# Fitting a nanobody to an acidic face of RimO

How does a binder grip a surface where charged and oily side chains lie side by side? This largely helical site mixes glutamates with leucines, isoleucines and histidines. Burying hydrocarbon is generally favourable, but taking water away from a carboxylate is costly unless a polar partner replaces it.

The target is the N-terminal MTTase domain of ribosomal protein uS12 methylthiotransferase RimO from Carboxydothermus hydrogenoformans: MKYFILSLGCTKNQADSEVIMGILESKGYVRSLNPEESDLLIVNTCGFIAAAIEESIEEILNLVHLKKPGQKILVAGCLVQREGKELAKHLPEVDLFFTPREINNLDKLLADLGE

The starting binder is a 126-residue nanobody: EVQLVESGGGVVQPGGSLRLSCAASGFTFSDYYMYWYRQAAGIERELIASINSRGLTLYVKSVKGRFTISRDNSENTMYLQMNSLRAEDTGLYYCAKNENPRDYPKAILGNYADYWGQGTLVTVSS

In silico complex, binder last:
């Protein structure tokens, strides 16, 4: 199974993305640079400044537009920490929102999605 | 001057359809993300759909699958096709834009826009 990950924003988000990748690879996922080939589509968002929030929402929408049956969209990062409820209200195609604190529980969260 | 003029509202029965239009002028329409909001009696305006400058769309859960937002940049017009209308869809429908062409945070997280049309009334009653 393949995953695509887009890491947005700062150095902290890159470090969090590396933890997410490590967990997925320990479960047998292989990274792909092509979202269309991937089973999991992940955006690690940034929410510090208005421009980063714009970019984060735009990239989520790019994946929502691409989404095919069987693909799962996961949204992580500090924007979820701050605005997760409003995001979920407007982005019903996203299968999982999780915060930076929830990264270490990702294997359980994936099991709840049937992964 | 920025102008947004909605049309197409009316009275329909539950299950019916309406198509709303928003005629835009006073700005480079093709550069701007555009939004539909609605306001039911006693409730604040809520964002229900958006379309970015490339045609990618976003909907709230309550209208997803029933409403379709679209745009025709050659006519400077945005549309909202509303199918399978329900009584709870009754309200004033507003076309909106922001000063910043790409201002999803204001629209989605702030539930606000800098420019609004006059609104067009949709009434769904049996």
């Amino acid at each position: 199974m393949k995953y695509f990950i887009l890491s947005l924003g700062c150095t902290k988000n890159q470090a969090d993305s590396e933890v997410i990748m490590g967990i997925l690879e320990s479960k047998g996922y292989v990274r792909s640079l092509n979202p269309e080939e991937s089973d999991l589509l992940i955006v690690n968002t940034c929410g510090f400044i208005a421009a980063a929030i714009e970019e984060s929402i735009e990239e989520i929408l790019n994946l929502v537009h691409l989404k095919k049956p069987g693909q799962k969209i996961l949204v992580a990062g500090c924007l979820v920490q701050r605005e997760g409820k409003e995001l979920a209200k407007h982005l019903p195609e996203v299968d999982l929102f999780f915060t930076p604190r929830e990264i270490n529980n990702l294997d359980k969260l994936l099991a709840d999605l049937g992964e | 001057e920025v102008q947004l003029v909605e049309s197409g509202g009316g009275v329909v029965q539950p299950g019916g359809s309406l198509r709303l239009s928003c005629a835009a002028s006073g700005f480079t329409f093709s550069d701007y993300y555009m939004y539909w909001y609605r306001q039911a009696a006693g409730i604040e305006r809520e964002l229900i759909a958006s379309i970015n400058s490339r045609g990618l769309t976003l909907y709230v859960k309550s209208v997803k699958g029933r409403f379709t937002i679209s745009r025709d940049n050659s006519e400077n017009t945005m549309y909202l096709q509303m199918n399978s209308l329900r009584a709870e869809d009754t309200g004033l429908y507003y076309c909106a834009k922001n000063e910043n062409p790409r201002d999803y945070p204001k629209a989605i997280l702030g539930n606000y826009a800098d420019y609004w049309g006059q609104g067009t009334l949709v009434t769904v009653s049996s």

None of these binders has been made or tested; all structures and outcomes are computed. Numbering is sequential along each chain, and residues belong to the binder unless marked as the target's. Each trial alters the best design so far and is compared with it.

## Thr57Val

Q: Would you expect Thr57Val to loosen this binder's hold on the target?

A: Yes, the predicted hold loosens. Thr57, in the CDR2 loop, only grazes target Leu61. Valine trades its hydroxyl for a methyl and yields no reliable bound structure, which that slight contact does not explain.

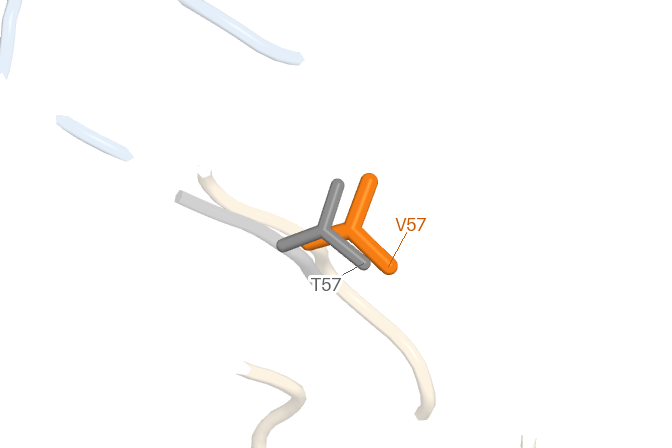
Thr57Val, old side chain gray and new orange, with no target residue (otherwise blue) near enough to draw. In every panel, a dashed line is a polar contact in that particular model; the text follows the consensus of the predictions, so the two can differ.

## Tyr33His

Q: Does Tyr33His favour binding or disfavour it?

A: Neither, the prediction suggests. Tyr33 in CDR1 rests against target Glu58 and hydrogen-bonds to it, while histidine hardly reaches it. Those contacts seem dispensable, but tyrosine stays.

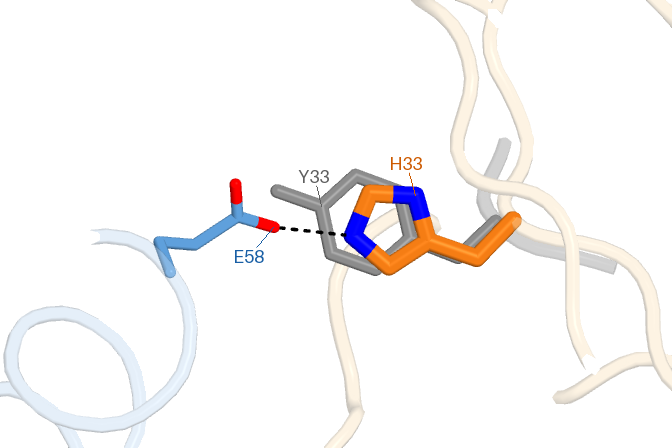
Tyr33His beside target Glu58.

## Arg54Tyr and Ile108Leu

Q: Good or bad for binding: Arg54Tyr with Ile108Leu?

A: Bad, as modelled. Arg54 in CDR2 forms a salt bridge with target Glu58 and a hydrogen bond to target Asn62. Ile108 in CDR3 lies against target Ile57 and His90. The variant cannot be placed confidently; lost charge or altered branching could be responsible.

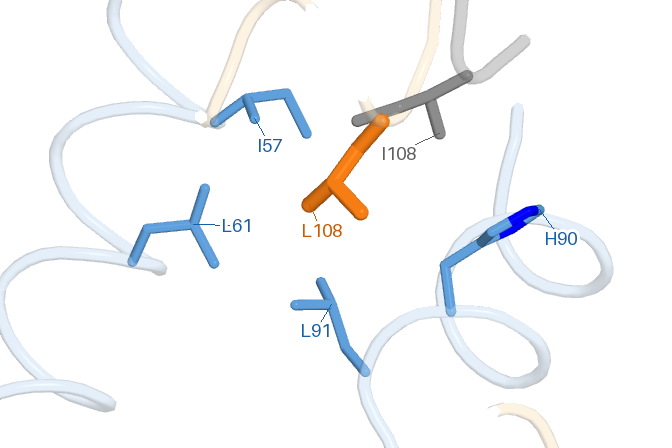
Ile108Leu among target Ile57, Leu61, His90 and Leu91.

## Asn52His and Pro105Asn

Q: Would you expect Asn52His with Pro105Asn to loosen the hold?

A: Yes, it is predicted to loosen. Asn52 in CDR2 hydrogen-bonds to target Glu58, and Pro105 in CDR3 meets target Ile53 and Glu54. The new contacts are uncertain, and neither swap can be singled out.

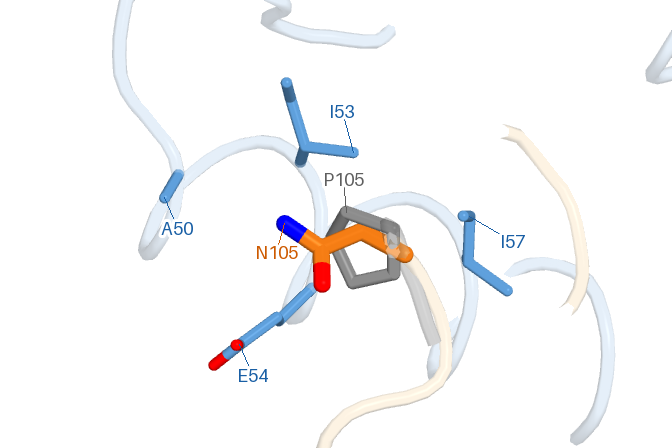
Pro105Asn near target Ile53, Glu54 and Ile57.

## Leu58Met

Q: Does Leu58Met favour binding or disfavour it?

A: It favours predicted binding and is carried forward. Both side chains at this CDR2 position nestle against target Leu61, His90 and Leu91. With the partners unchanged, flexible, unbranched methionine may simply fit them better.

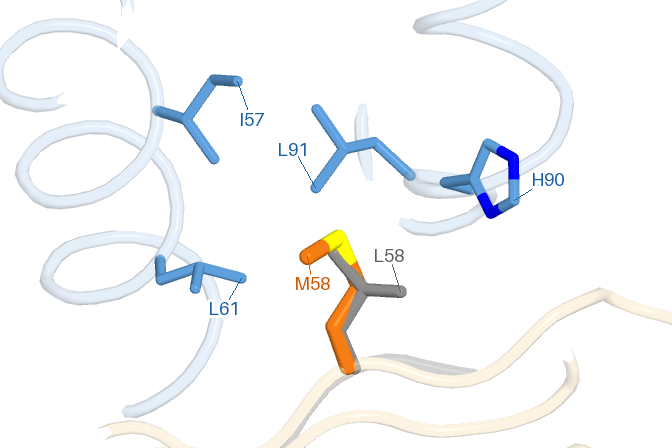
Leu58Met among target Leu61, His90 and Leu91.

## Leu109Ile

Q: Good or bad for binding: Leu109Ile?

A: Neither good nor bad, by prediction. Either isomer at this CDR3 position leans on target Glu83, and leucine stays.

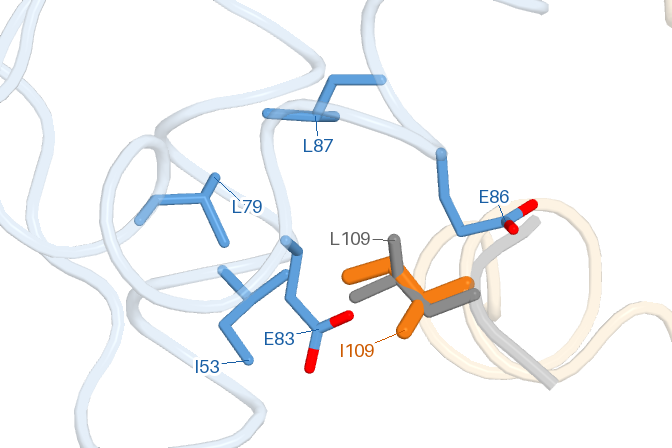
Leu109Ile near target Glu83, Glu86 and Leu87.

## Tyr33Gln and Pro105Tyr

Q: Would you expect Tyr33Gln with Pro105Tyr to loosen the hold?

A: No, the modelled hold tightens, and both swaps are kept. Position 33 gives up its hydrogen bond to target Glu58 and only brushes target Glu54. Tyr105 still contacts target Ile53. Both Tyr105 and Tyr104 gain backbone hydrogen bonds to target Glu54, while Asn100 loses its bond there. Proline lacks a backbone NH, so replacing it may help satisfy the carboxylate, although this trial isolates neither swap.

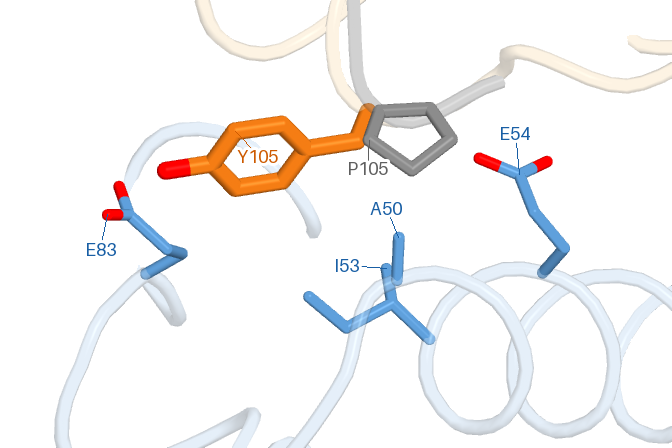
Pro105Tyr near target Ile53, Glu54 and Glu83.

## Met58Gln

Q: Does Met58Gln favour binding or disfavour it?

A: It strongly disfavours predicted binding, and no dependable complex emerges. Glutamine is about as long as methionine, but its polar amide probably suits the patch of target Leu61, His90 and Leu91 poorly.

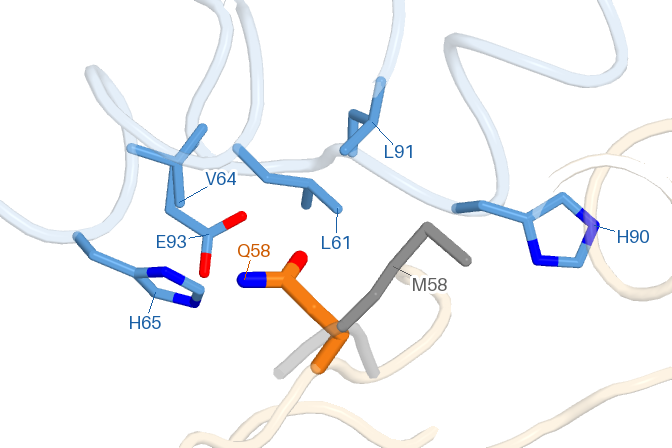
Met58Gln among target Leu61, His90 and Leu91.

## Arg102Gly and Tyr105Val

Q: Good or bad for binding: Arg102Gly with Tyr105Val?

A: Very bad, as computed. Glycine cannot make the salt bridge from Arg102 in CDR3 to target Glu58, and valine removes the ring at a position touching target Ile53. Either loss could matter, though the variant's placement is uncertain.

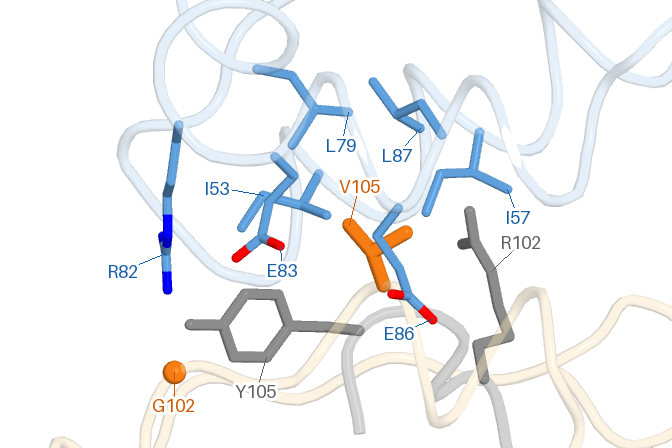
Tyr105Val and Arg102Gly, with target Ile53, Arg82 and Glu83.

## Tyr59His

Q: Would you expect Tyr59His to loosen the hold?

A: No, the predicted hold is about the same. Either ring at this CDR2 position merely skims target His90 and Pro92, so little seems at stake. Tyrosine stays.

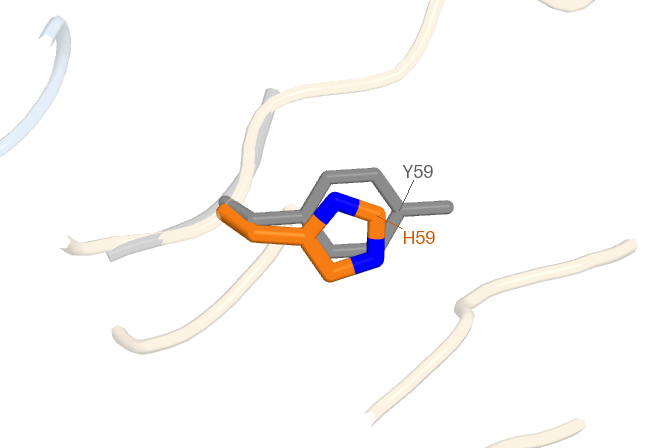
Tyr59His, with no target residue near enough to draw.

## Thr57Tyr and Tyr104Ile

Q: Does Thr57Tyr with Tyr104Ile favour binding or disfavour it?

A: The pair strongly disfavours modelled binding. Tyr57 gains packing and a backbone hydrogen bond with target His65, and Tyr105 reaches target Ala50. In CDR3, however, Ile104 keeps only target Ile57, losing tyrosine's contacts with target Glu54 and Leu61. Those losses plausibly outweigh the gains, but either swap could contribute.

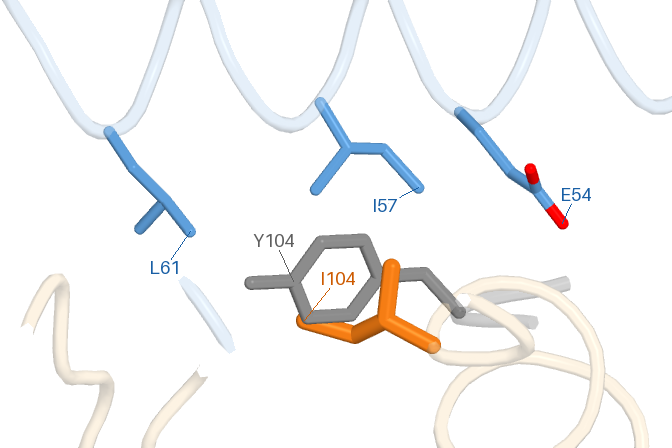
Tyr104Ile near target Glu54, Ile57 and Leu61.

## Met58Val and Tyr59Trp

Q: Good or bad for binding: Met58Val with Tyr59Trp?

A: Very bad, by prediction, with no trustworthy bound arrangement. Valine may be too short to span target Leu61, His90 and Leu91, or tryptophan too bulky beside target His90 and Pro92.

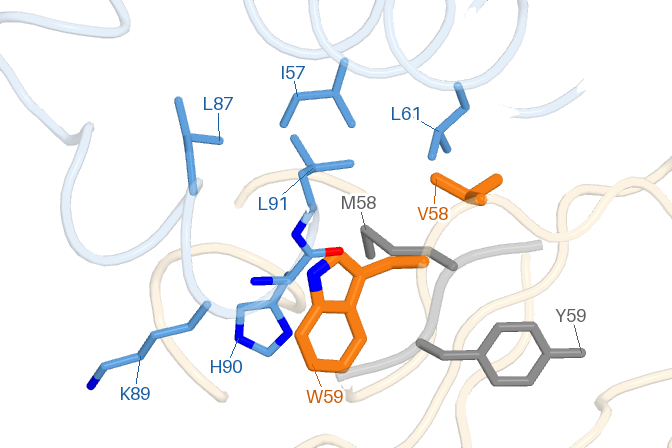
Met58Val and Tyr59Trp laid onto the earlier design's pose, with target Leu61, His90 and Leu91.

## Leu109Ile alongside Tyr105

Q: Would you expect Leu109Ile to loosen the hold of the best design so far?

A: No, it tightens the computed hold and is kept. Both isomers now touch target Glu83 and Glu86, but with isoleucine, Tyr105 gains a hydrogen bond to target Glu83. The same swap is neutral in the design with Pro105, so the benefit may come through this neighbour.

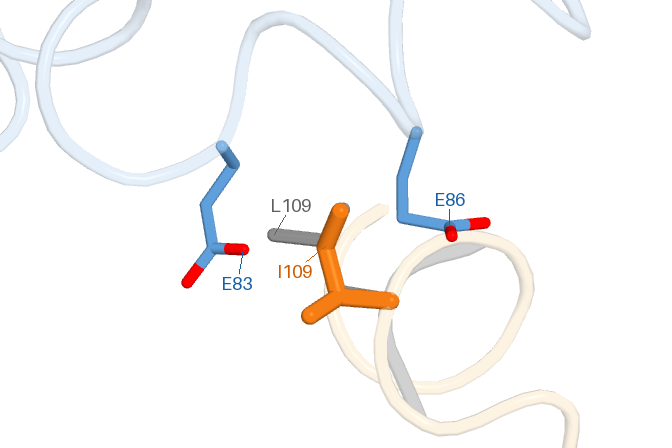
Leu109Ile beside target Glu83 and Glu86.

## Asp103Ser and Tyr104Trp

Q: Does Asp103Ser with Tyr104Trp favour binding or disfavour it?

A: The pair is predicted to disfavour it greatly. Serine removes a CDR3 negative charge near target Glu54, which ought to ease repulsion. Trp104 gains a hydrogen bond to target Glu58 but stops packing against target Glu54, and Arg54 loses its bond to target Asn62. Any electrostatic relief appears outweighed.

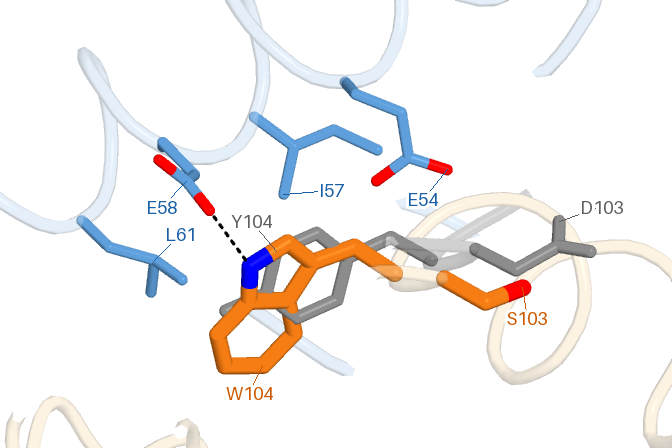
Tyr104Trp and Asp103Ser, with target Glu54, Ile57, Glu58 and Leu61.

## Leu56Asn

Q: Good or bad for binding: Leu56Asn?

A: Very bad, as modelled. This CDR2 position still touches target His65, and asparagine adds a hydrogen bond to target Asn62. Yet Arg54 loses its bond to that residue, and Tyr104 its packing against target Glu54. The new amide may displace a better interaction.

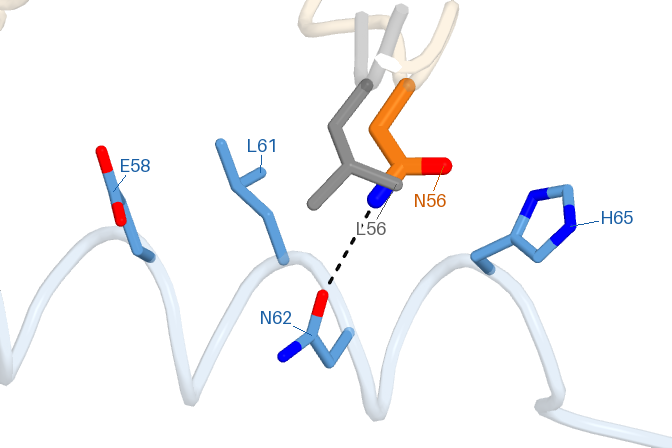
Leu56Asn near target Asn62 and His65.

## Arg102Tyr and Asp103Asn

Q: Would you expect Arg102Tyr with Asp103Asn to loosen the hold?

A: Yes, the predicted hold loosens greatly. Both new residues scarcely reach target Glu54, and Arg54 takes over the salt bridge to target Glu58. Met58 slips off target Leu91, and Tyr105 loses a hydrogen bond to target Arg82, suggesting that the disturbance spreads across the interface.

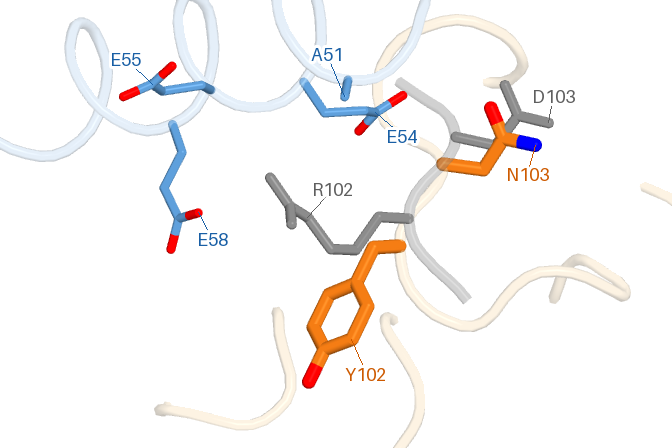
Arg102Tyr and Asp103Asn, with target Glu54, Glu55 and Glu58.

## Tyr59His and Tyr104Arg

Q: Does Tyr59His with Tyr104Arg favour binding or disfavour it?

A: The pair strongly disfavours computed binding, leaving the pose unresolved. Tyr59His alone is neutral in an earlier design, so suspicion falls on Tyr104Arg. Despite the nearby glutamates, arginine probably cannot replace a ring lying across target Ile57 and Leu61.

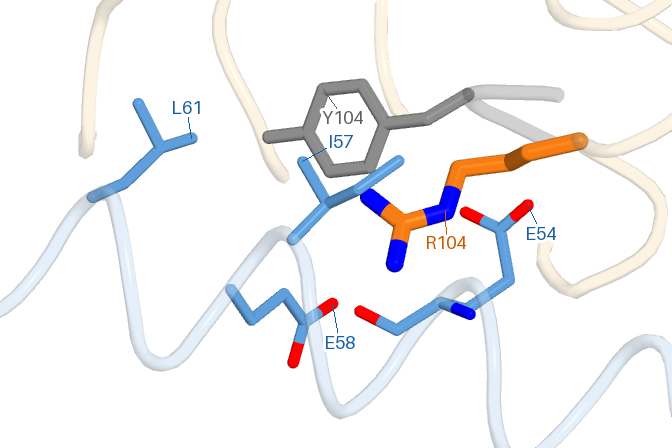
Tyr104Arg laid onto the earlier design's pose, with target Glu54, Ile57, Glu58 and Leu61.

## Tyr104Trp

Q: Good or bad for binding: Tyr104Trp alone?

A: Very bad, by prediction. Tryptophan retains tyrosine's contacts and adds a hydrogen bond to target Glu58, but Arg54 again loses its bond to target Asn62. The larger ring may nudge CDR2 out of place, and this swap could account for the earlier result with Asp103Ser.

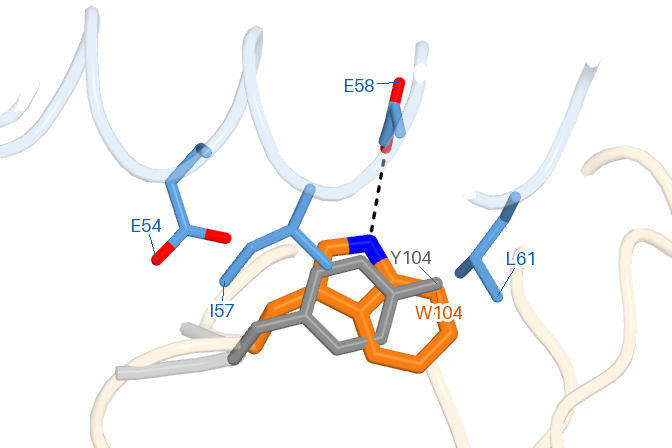
Tyr104Trp near target Glu54, Ile57, Glu58 and Leu61.

## What this target wants

The best design overall carries Tyr33Gln, Leu58Met, Pro105Tyr and Leu109Ile. It is predicted to bind far better than the start, with moderate confidence in the modelled interface.

Its sequence is: EVQLVESGGGVVQPGGSLRLSCAASGFTFSDYQMYWYRQAAGIERELIASINSRGLTMYVKSVKGRFTISRDNSENTMYLQMNSLRAEDTGLYYCAKNENPRDYYKAIIGNYADYWGQGTLVTVSS

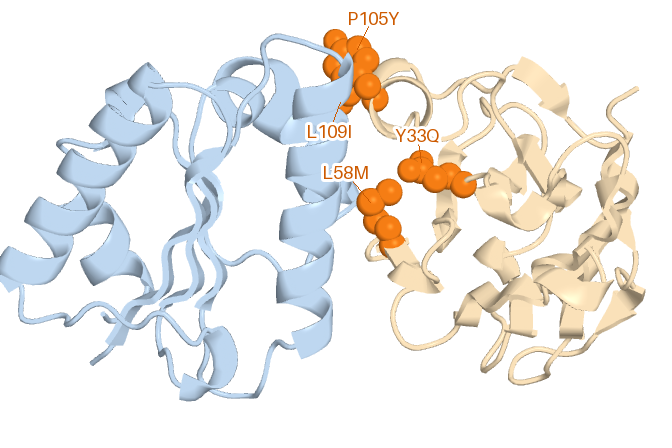
The final complex, target pale blue and binder pale orange, with side chains that differ from the start as orange spheres.

In CDR3, the predictions favour tyrosine at 104, lying across target Glu54, Ile57, Glu58 and Leu61, with backbone hydrogen bonds from 104 and 105 to target Glu54. Tyr105 also bonds to target Arg82 and Glu83, apparently helped by Ile109, while Arg102 pairs with target Glu58.

In CDR2, they favour flexible, nonpolar methionine at 58, leucine at 56 against target His65, threonine at 57, and Arg54 bonded to target Asn62. The framework adds Leu47 and Val60 against target His90, and Lys64 paired with target Glu93. Positions 33 and 59 seem to tolerate some change.

The predictions argue against polar amides at 56 or 58 and tryptophan at 104. Paired swaps also cast doubt on isoleucine or arginine at 104 and on removing Arg102. An added hydrogen bond is best judged together with the contacts lost around it.